An arginine on a loop of the target, a DNA-binding protein from Bacilli, brings a positive charge to a site rich in hydrophobic side chains. The binder that meets this site is a nanobody of 118 residues.

The target sequence is: MKFELEASDLEKITNDVIANVSAALIPKIEEMFMVISSQDELLTKKQVYENILKCTAATADELYFNRPDFPTLDLPSLPGVPRQHKRYSRKAVEAWIAANTKGRP

The starting nanobody is: QVQLVESGGGLVQAGGSLRLSCAASRSDFRIYIMGWYRQAPGKQRELVADILANGGADYADSVKGRFTIARDNAKNTAYLQMNSLKPEDTAVYYCNAIIYGGGLSALWGQGTQVTVSS

Predicted structure:
């Protein structure tokens, strides 16, 4: 006996995939928009260590940037051109600092 | 439809300078990042420099100290000042902008040839 998918089954599977992808992407897009647009500020690595951390690049690498939990903002990659520089959310960096300045284990 | 218009390329002797300009044709959307990539014959396109709306700039190691990127947000224009040019800087330079308007997207200029003779 051959099992065949009905047209309605295929449509439901397709709609479920679209809904799940949309639900995963929309919060990320909205977060990136909030960071980029008006309530947050996009920063370079240099702006982070000079203006926020107020230290040298070497010190910032050793104590902050090399930590796996230090916040980095991922922007879409350009086709055929790998992104070479990381970007940072001012709010995320400042929140991370606040969480890590109390001396708690 | 927005377009990036590049200018300022050409032929220059080693040690010389050039200034590239890149202007967006419209201003009714937000431009988050502007910058330049370059592609030499037989090589992959590489980032040269980019600049955020707040003036934060990044450079490839090969051009640090020689190139300066600047941005005029009122004119939606970026400038790349290229000093102390070397033959290895010879490439087609492409302006790039990251914009938001219903989603993030990238715009590319047509490219401008920069040739540095020794």
């Amino acid at each position: 006996m051959k099992f065949e998918l009905e047209a309605s089954d295929l449509e439901k599977i397709t709609n479920d995939v679209i809904a799940n992808v949309s639900a995963a992407l929309i919060p990320k897009i909205e977060e990136m928009f909030m960071v980029i647009s008006s309530q947050d500020e996009l920063l370079t690595k240099k702006q982070v260590y000079e203006n926020i951390l107020k230290c040298t690049a070497a010190t910032a690498d050793e104590l902050y940037f090399n930590r796996p939990d230090f916040p980095t903002l991922d922007l879409p990659s350009l086709p055929g051109v790998p992104r070479q520089h990381k970007r940072y959310s001012r709010k995320a960096v400042e929140a991370w600092i606040a969480a890590n300045t109390k001396g708690r284990p | 439809q927005v377009q990036l218009v590049e200018s300022g390329g050409g032929l220059v002797q080693a040690g010389g300078s050039l200034r590239l300009s890149c202007a967006a044709s419209r201003s009714d959307f937000r431009i988050y990042i502007m910058g330049w990539y370059r592609q030499a014959p037989g090589k992959q396109r590489e980032l040269v420099a980019d600049i955020l709306a707040n003036g934060g700039a990044d450079y490839a190691d090969s051009v640090k100290g020689r190139f300066t990127i600047a941005r005029d947000n009122a004119k939606n224009t970026a400038y790349l000042q290229m000093n102390s040019l070397k033959p290895e800087d010879t490439a087609v330079y492409y302006c790039n902008a990251i914009i938001y308007g219903g989603g993030l997207s990238a715009l590319w200029g047509q490219g401008t040839q920069v040739t540095v003779s020794s």

Residues are numbered sequentially along each chain, with no antibody numbering scheme. Every structure and outcome here is a model's prediction, untested by experiment.

That arginine is the target's R87. At the start, the binder's CDR2 loop forms salt bridges to it through D50 and D58, while L52 lies against it and the neighboring L42, L43 and T44. In CDR1, Y32 rests on the target's helical I36. CDR3 and the framework residues Y37 and W108 cover a hydrophobic target loop containing P76, L78 and V81. Each mutant is built on the working design, the best so far, and compared with it. Changed residues always belong to the binder, and the partners they touch to the target.

The first mutant combines Y32→R, D50→S, N54→Y and Y59→M. Y32 touches I36, D50 pairs with R87, N54 hydrogen-bonds to E41, Q47 and the L42 backbone, and Y59 grazes H85. In this variant, the predicted interaction is greatly weakened. No reliable pose emerges. Losing a salt bridge while putting charge beside an isoleucine could be costly, but the changes cannot be judged separately.

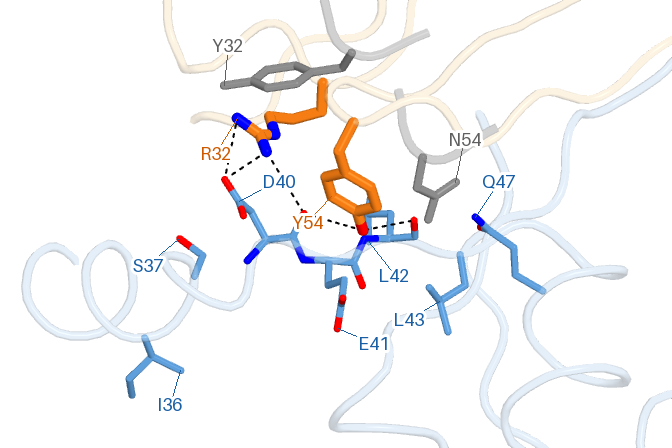
N54→Y and Y32→R near the target's I36, E41, L42 and Q47, with old side chains gray, new ones orange and target residues blue. In every panel, a dashed line is a polar contact in that particular model; the description keeps to bonds found in a majority of the models.

The next mutant alters CDR3 with I98→F, G101→R, G103→S and S105→T. Only I98 has a steady partner, the target's L78. Carrying these changes, the modelled complex appears more stable, and all four enter the working design. F98 reaches L75 as well as L78, while the binder's Y100 gains contact with P76 and its L104 with L78. The broad ring plausibly covers the leucines better, though the other three changes, still without steady contacts, could help shape the loop.

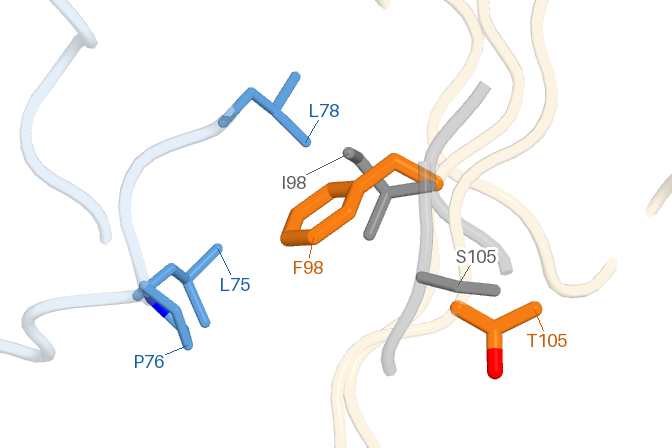
I98→F and S105→T with the target's L75, P76 and L78.

Now come D50→N, A57→D, Y100→F and L104→V. D50 pairs with R87, A57 brushes T44, Y100 lies on L75 and P76, and L104 on L78. When these are introduced, predicted binding is weakened. The binder shifts, with F100 meeting F33 and P76, V104 meeting P76 and L78, and D57 still only brushing T44. N50 hydrogen-bonds to R87 but cannot balance its charge, which may account for part of the loss.

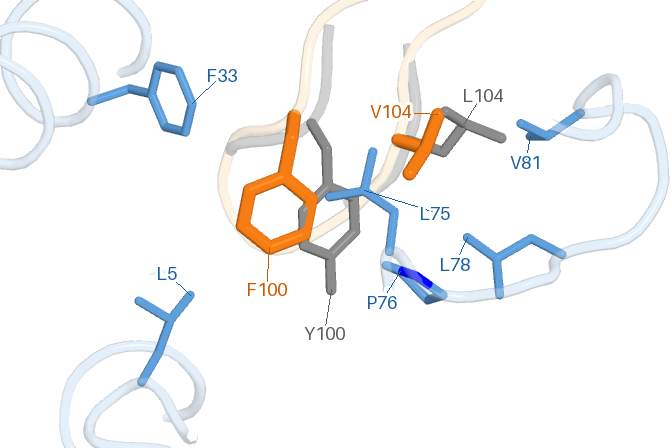
L104→V and Y100→F near the target's F33, L75, P76 and L78, with the old binder overlaid on the new pose.

Another mutant pairs A53→P in CDR2 with F98→I. A53 has no steady partner, whereas F98 spans L75 and L78. With these in place, the binder is expected to bind worse. I98 keeps only L78, and the contacts of Y100 with P76 and L104 with L78 disappear. This fits a role for the ring, although P53, which finds no partner either, might strain its loop.

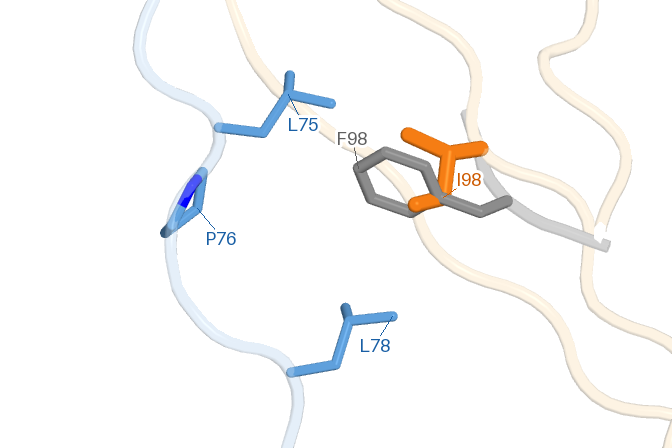
F98→I beside the target's L75, P76 and L78.

D50→T, Y59→W, N96→S and F98→L arrive together. They replace the R87 salt bridge at position 50, light touches on H85 and L78, and the ring on L75 and L78, respectively. This mutant is predicted to be strongly affinity-reducing. The model cannot place it with confidence, perhaps because the charged and hydrophobic parts of the interface are disturbed at once.

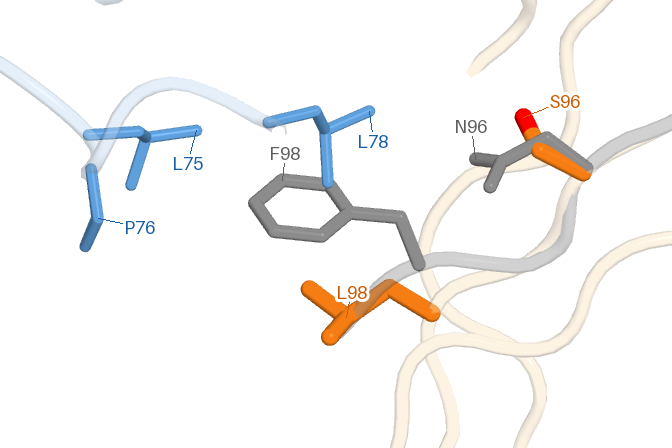
F98→L and N96→S near the target's L75, P76 and L78, overlaid on the working design's pose.

Next are L52→W and L104→H. L52 nestles among L42, L43, T44 and R87, and L104 touches L78. Following these changes, the target is expected to be bound far worse than by the working design. There is no dependable pose to inspect. Tryptophan may be too bulky for its place, or histidine too polar beside a leucine.

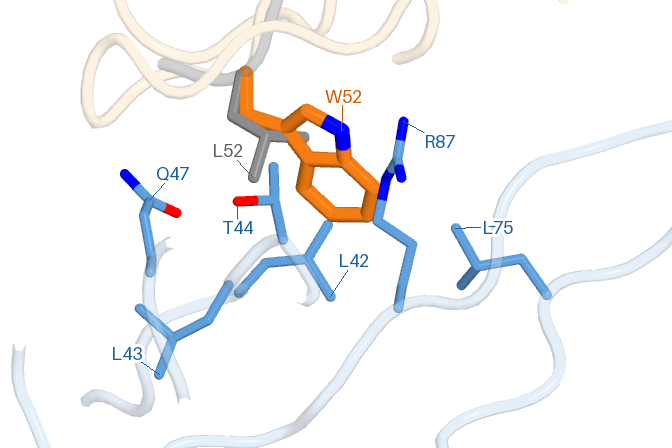
L52→W among the target's L42, L43, T44 and R87, overlaid on the working design's pose.

The following mutant carries L52→K, G55→N, D58→E and F98→I. L52 and F98 hold the contacts just described, G55 skims Q47, and D58 pairs with R87 while touching T44 and H85. In this variant, the computed interaction is much weaker. Its placement is uncertain. A lysine beside the positive R87 is one likely problem among several.

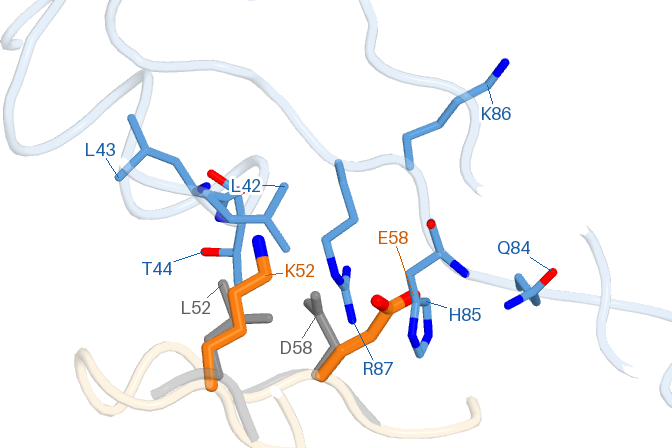
L52→K and D58→E near the target's L42, T44, H85 and R87, overlaid on the working design's pose.

Y32→V and A53→I change residues that have no steady target contact in the working design. Carrying them, the complex is predicted to be more stable, and both are kept. V32 only grazes V35 and L42, and I53 has no steady partner. However, the binder's R30 in CDR1 now hydrogen-bonds to S38 and the backbone of V35 and I36, even as Y100 loses P76 and L104 loses L78. The benefit may be indirect, with CDR1 settling differently against the helix.

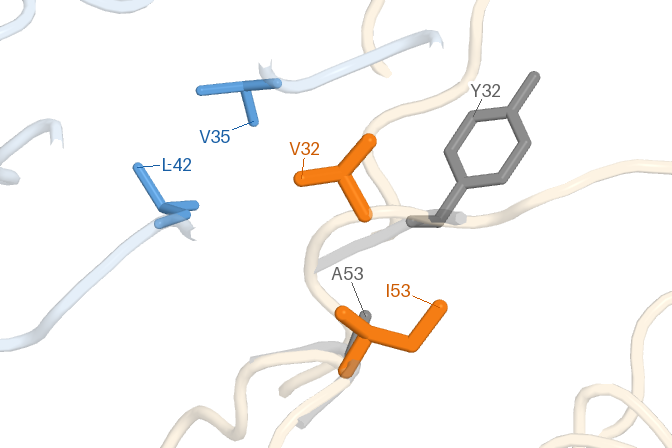
Y32→V and A53→I near the target's V35 and L42, with the old binder overlaid on the new pose.

The next mutant combines D58→I and F98→I. D58 meets T44, H85 and R87, and F98 now covers L75, P76 and L78. When these are introduced, modelled binding is weakened. The pose moves, leaving I58 against L42, L43, T44 and R87, and I98 against L78 and R83. The binder's framework L47 also leaves H85. Either the smaller side chain at 98 or the loss of a polar partner for R87 could be responsible.

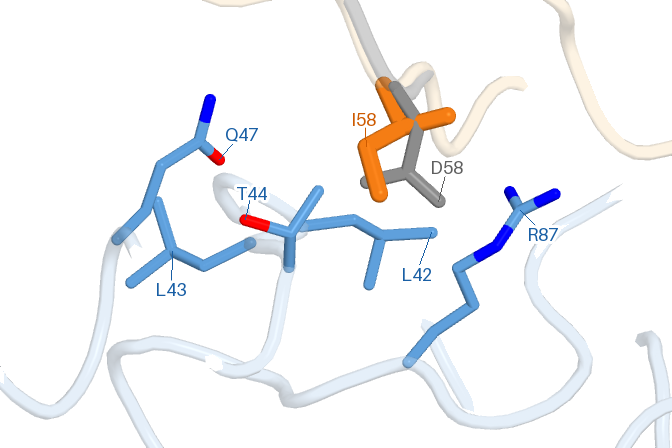
D58→I near the target's L42, L43, T44 and R87, with the old binder overlaid on the new pose.

In CDR1, V32→F and I33→P replace a light touch on V35 and L42 and a firmer contact with L42. With these in place, the binder is predicted to bind far worse. No convincing pose is found. Proline restricts the backbone and removes its hydrogen-bond donor, so it may distort this segment, though the larger phenylalanine could also interfere.

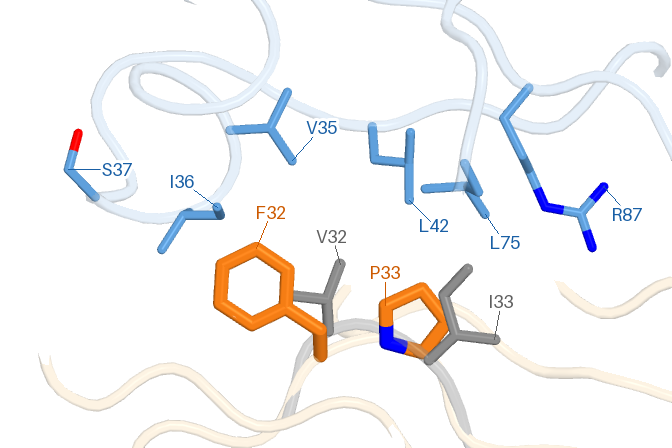
V32→F and I33→P near the target's V35, I36 and L42, overlaid on the working design's pose.

N54→G, made alone, removes the CDR2 side chain at a position that hydrogen-bonds to E41, Q47 and the L42 backbone. The mutant is predicted to be affinity-enhancing and becomes the working design. G54 has no steady contact, and R30 loses V35 and S38, but the binder's I33 gains L75, D58 hydrogen-bonds to H85, and Y100 reaches the target's M32. Glycine may let the loop relax into a better overall fit. Exposed hydrogen bonds can be worth little, since water offers the same partners.

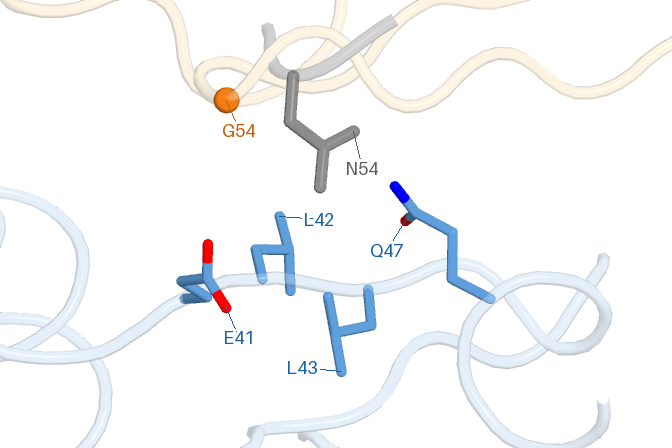
N54→G beside the target's E41, L42, L43 and Q47.

Y100→R changes a CDR3 ring that now lies on the target's M32 and I36. Following this change, the target is expected to be bound far worse. R100 finds no steady partner, while R30 stops resting on I36 and L104 leaves L75. This hydrophobic face of the helix probably suits a ring much better than a flexible, charged side chain.

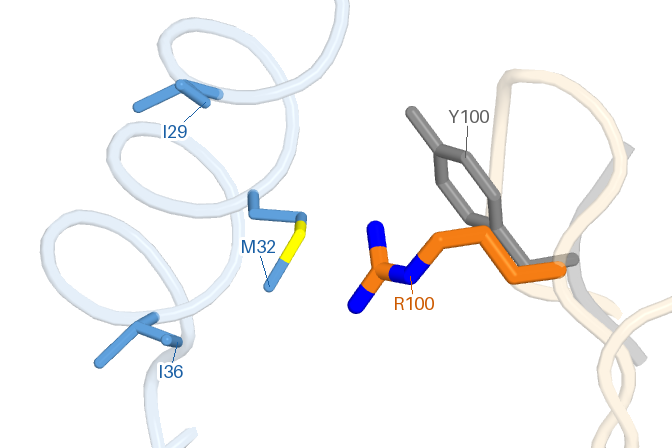
Y100→R near the target's I29, M32 and I36.

D58→T comes with L104→V. D58 forms a salt bridge to R87, hydrogen-bonds to H85 and touches T44, while L104 lies on L75 and P76. In this variant, the predicted interaction is strengthened, and both changes are carried forward. T58 hydrogen-bonds to R87, and V104 bridges the target's M32 and P76. The binder's I53 gains L42, N96 gains L78 and F98 gains L75, although I33 loses L75. A neutral partner for R87 may suffice while D50 supplies the charge. Neither change earns sole credit, and V104 has already appeared in a mutant that fared worse.

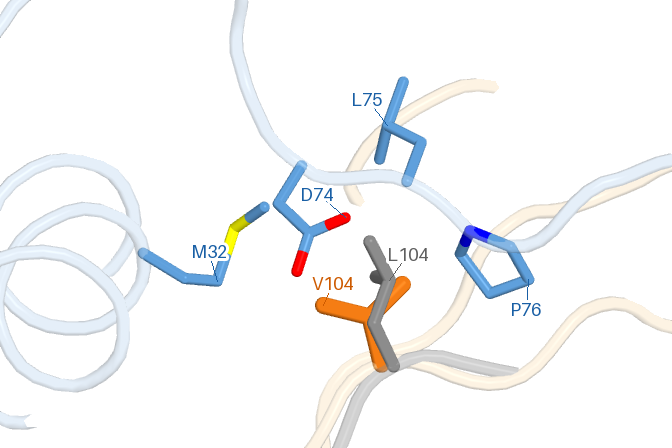
L104→V near the target's M32, L75 and P76.

Now consider R30→W with F98→A. R30 rests on I36 and hydrogen-bonds to its backbone, and F98 covers L75, P76 and L78. Carrying these changes, the modelled complex appears much less stable. Its pose cannot be trusted. Alanine would leave the hydrophobic loop poorly covered, and tryptophan is unlikely to reproduce arginine's reach to the backbone.

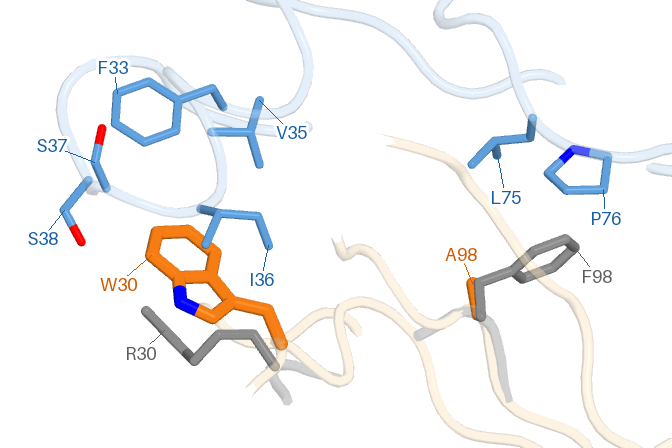
R30→W and F98→A near the target's I36, L75 and P76, overlaid on the working design's pose.

Another mutant brings L52→M, G56→P, F98→L and Y100→G. L52 sits between the L42 region and R87, G56 skims T44 and Q47, F98 covers L75, P76 and L78, and Y100 lies on M32 and I36. When these are introduced, predicted binding is sharply weakened. No secure placement results. Removing both rings while stiffening CDR2 offers several possible causes.

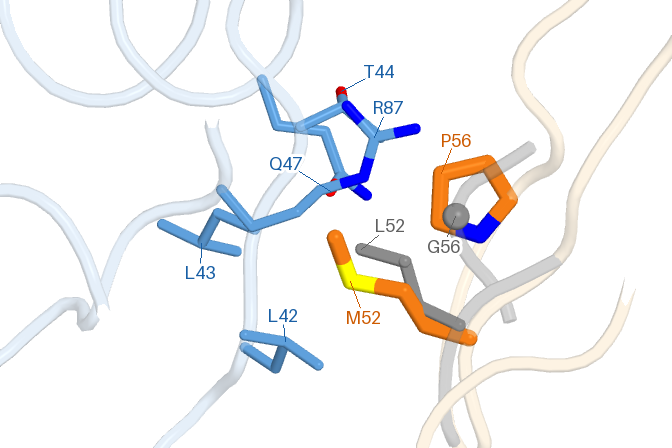
L52→M and G56→P near the target's L42, T44, Q47 and R87, overlaid on the working design's pose.

L52→W is then made alone, replacing the leucine against L42, L43, T44 and R87. With it in place, the binder is expected to bind far worse. It adopts a different pose, in which W52 keeps L42 and R87 but trades L43 and T44 for S37 and L73. The large ring apparently cannot fit where leucine does, so hydrophobicity alone seems insufficient here.

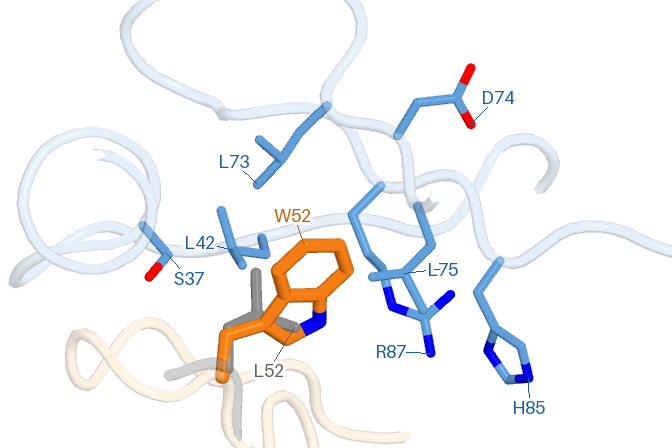
L52→W near the target's S37, L42, L73 and R87, with the old binder overlaid on the new pose.

F98→M, also alone, replaces the ring on L75, P76 and L78. This mutant is predicted to be strongly affinity-reducing. M98 touches the same residues, so its partners do not explain the loss. Elsewhere T58 gains H85, but R30 lets go of I36 and the binder's V32 leaves the target's M32. The rigid ring may support an arrangement that flexible methionine cannot.

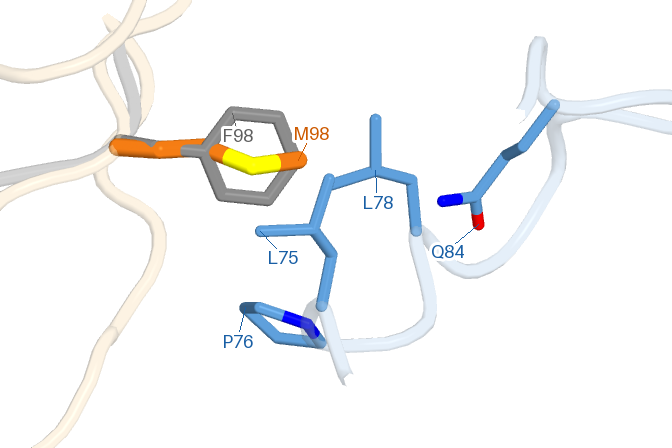
F98→M beside the target's L75, P76 and L78.

I53→A, T58→D, F98→I and V104→L restore starting residues. I53 touches L42, T58 hydrogen-bonds to R87, F98 covers L75, P76 and L78, and V104 bridges M32 and P76. Following these changes, the target is predicted to be bound far worse. D58 regains its salt bridge and its hydrogen bond to H85, but A53 has no steady partner, and I98 and L104 keep only P76. CDR1 also loses I36 and M32, while R30 finds S38. The restored polar contacts seemingly cannot repay the lost hydrophobic coverage.

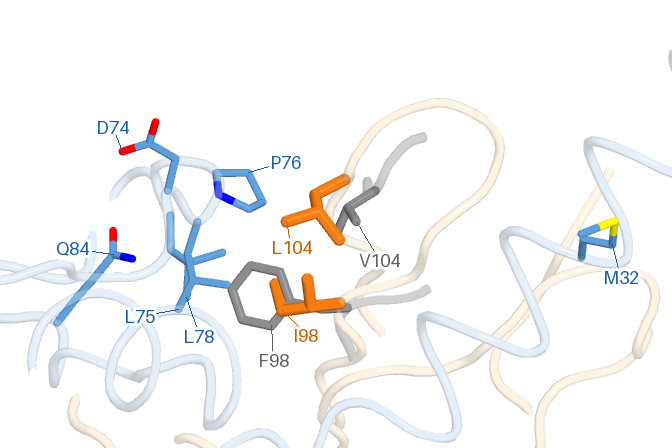
F98→I and V104→L near the target's M32, L75, P76 and L78.

A further mutant carries D50→N, I53→R, G56→T and Y100→V. D50 pairs with R87, I53 touches L42, G56 brushes T44 and Q47, and Y100 lies on M32 and I36. In this variant, the computed interaction is greatly weakened. The model settles on no reliable pose. CDR2 becomes more positive as it faces R87, and the helix loses its covering ring, either of which could matter.

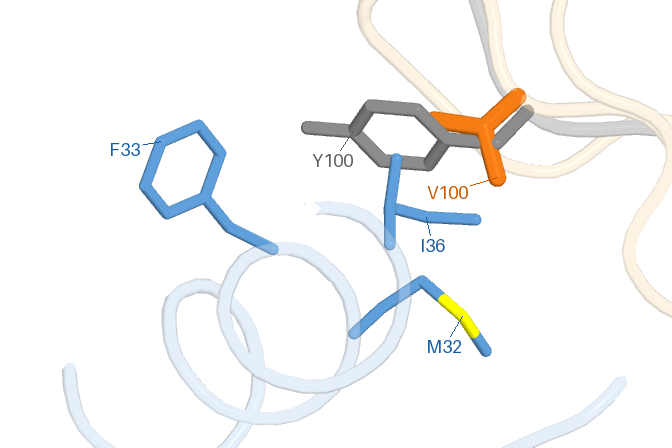
Y100→V near the target's M32, F33 and I36, overlaid on the working design's pose.

The best design overall is therefore the one reached with D58→T and L104→V. It also retains Y32→V, A53→I, N54→G, I98→F, G101→R, G103→S and S105→T. It is predicted to bind far better than the starting nanobody, with a confidently modelled interface.

Its sequence is: QVQLVESGGGLVQAGGSLRLSCAASRSDFRIVIMGWYRQAPGKQRELVADILIGGGATYADSVKGRFTIARDNAKNTAYLQMNSLKPEDTAVYYCNAFIYRGSVTALWGQGTQVTVSS

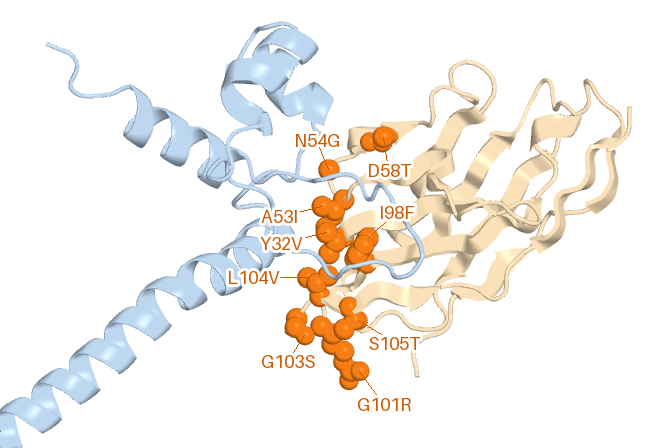
The final complex, with the target pale blue, the binder pale orange and side chains that differ from the start as orange spheres.

For this target, the predictions favor well-fitted hydrophobic side chains around a charged anchor. Single changes give the clearest guidance: leucine at binder position 52 against L42, L43, T44 and R87; phenylalanine at 98 over L75, P76 and L78; tyrosine at 100 on M32 and I36; and glycine rather than asparagine at 54.

Evidence from combined changes is less direct. It favors keeping the negative D50 opposite R87, with a small hydrogen-bonding residue such as threonine at 58. Valines at 32 and 104 cover the target's M32, isoleucines at 33 and 53 cover L42, and R30 holds the I36 backbone. The unchanged framework completes the interface, with Y37 and W108 on L78 and V81, Q44 on P82, and L47 on H85.

The predictions disfavor a bulky tryptophan at 52, a flexible methionine at 98 and a charged arginine at 100. More tentatively, they argue against other aliphatic residues at 98, removing the charge at 50, adding positive charge near R87, and putting proline into CDR1 or CDR2.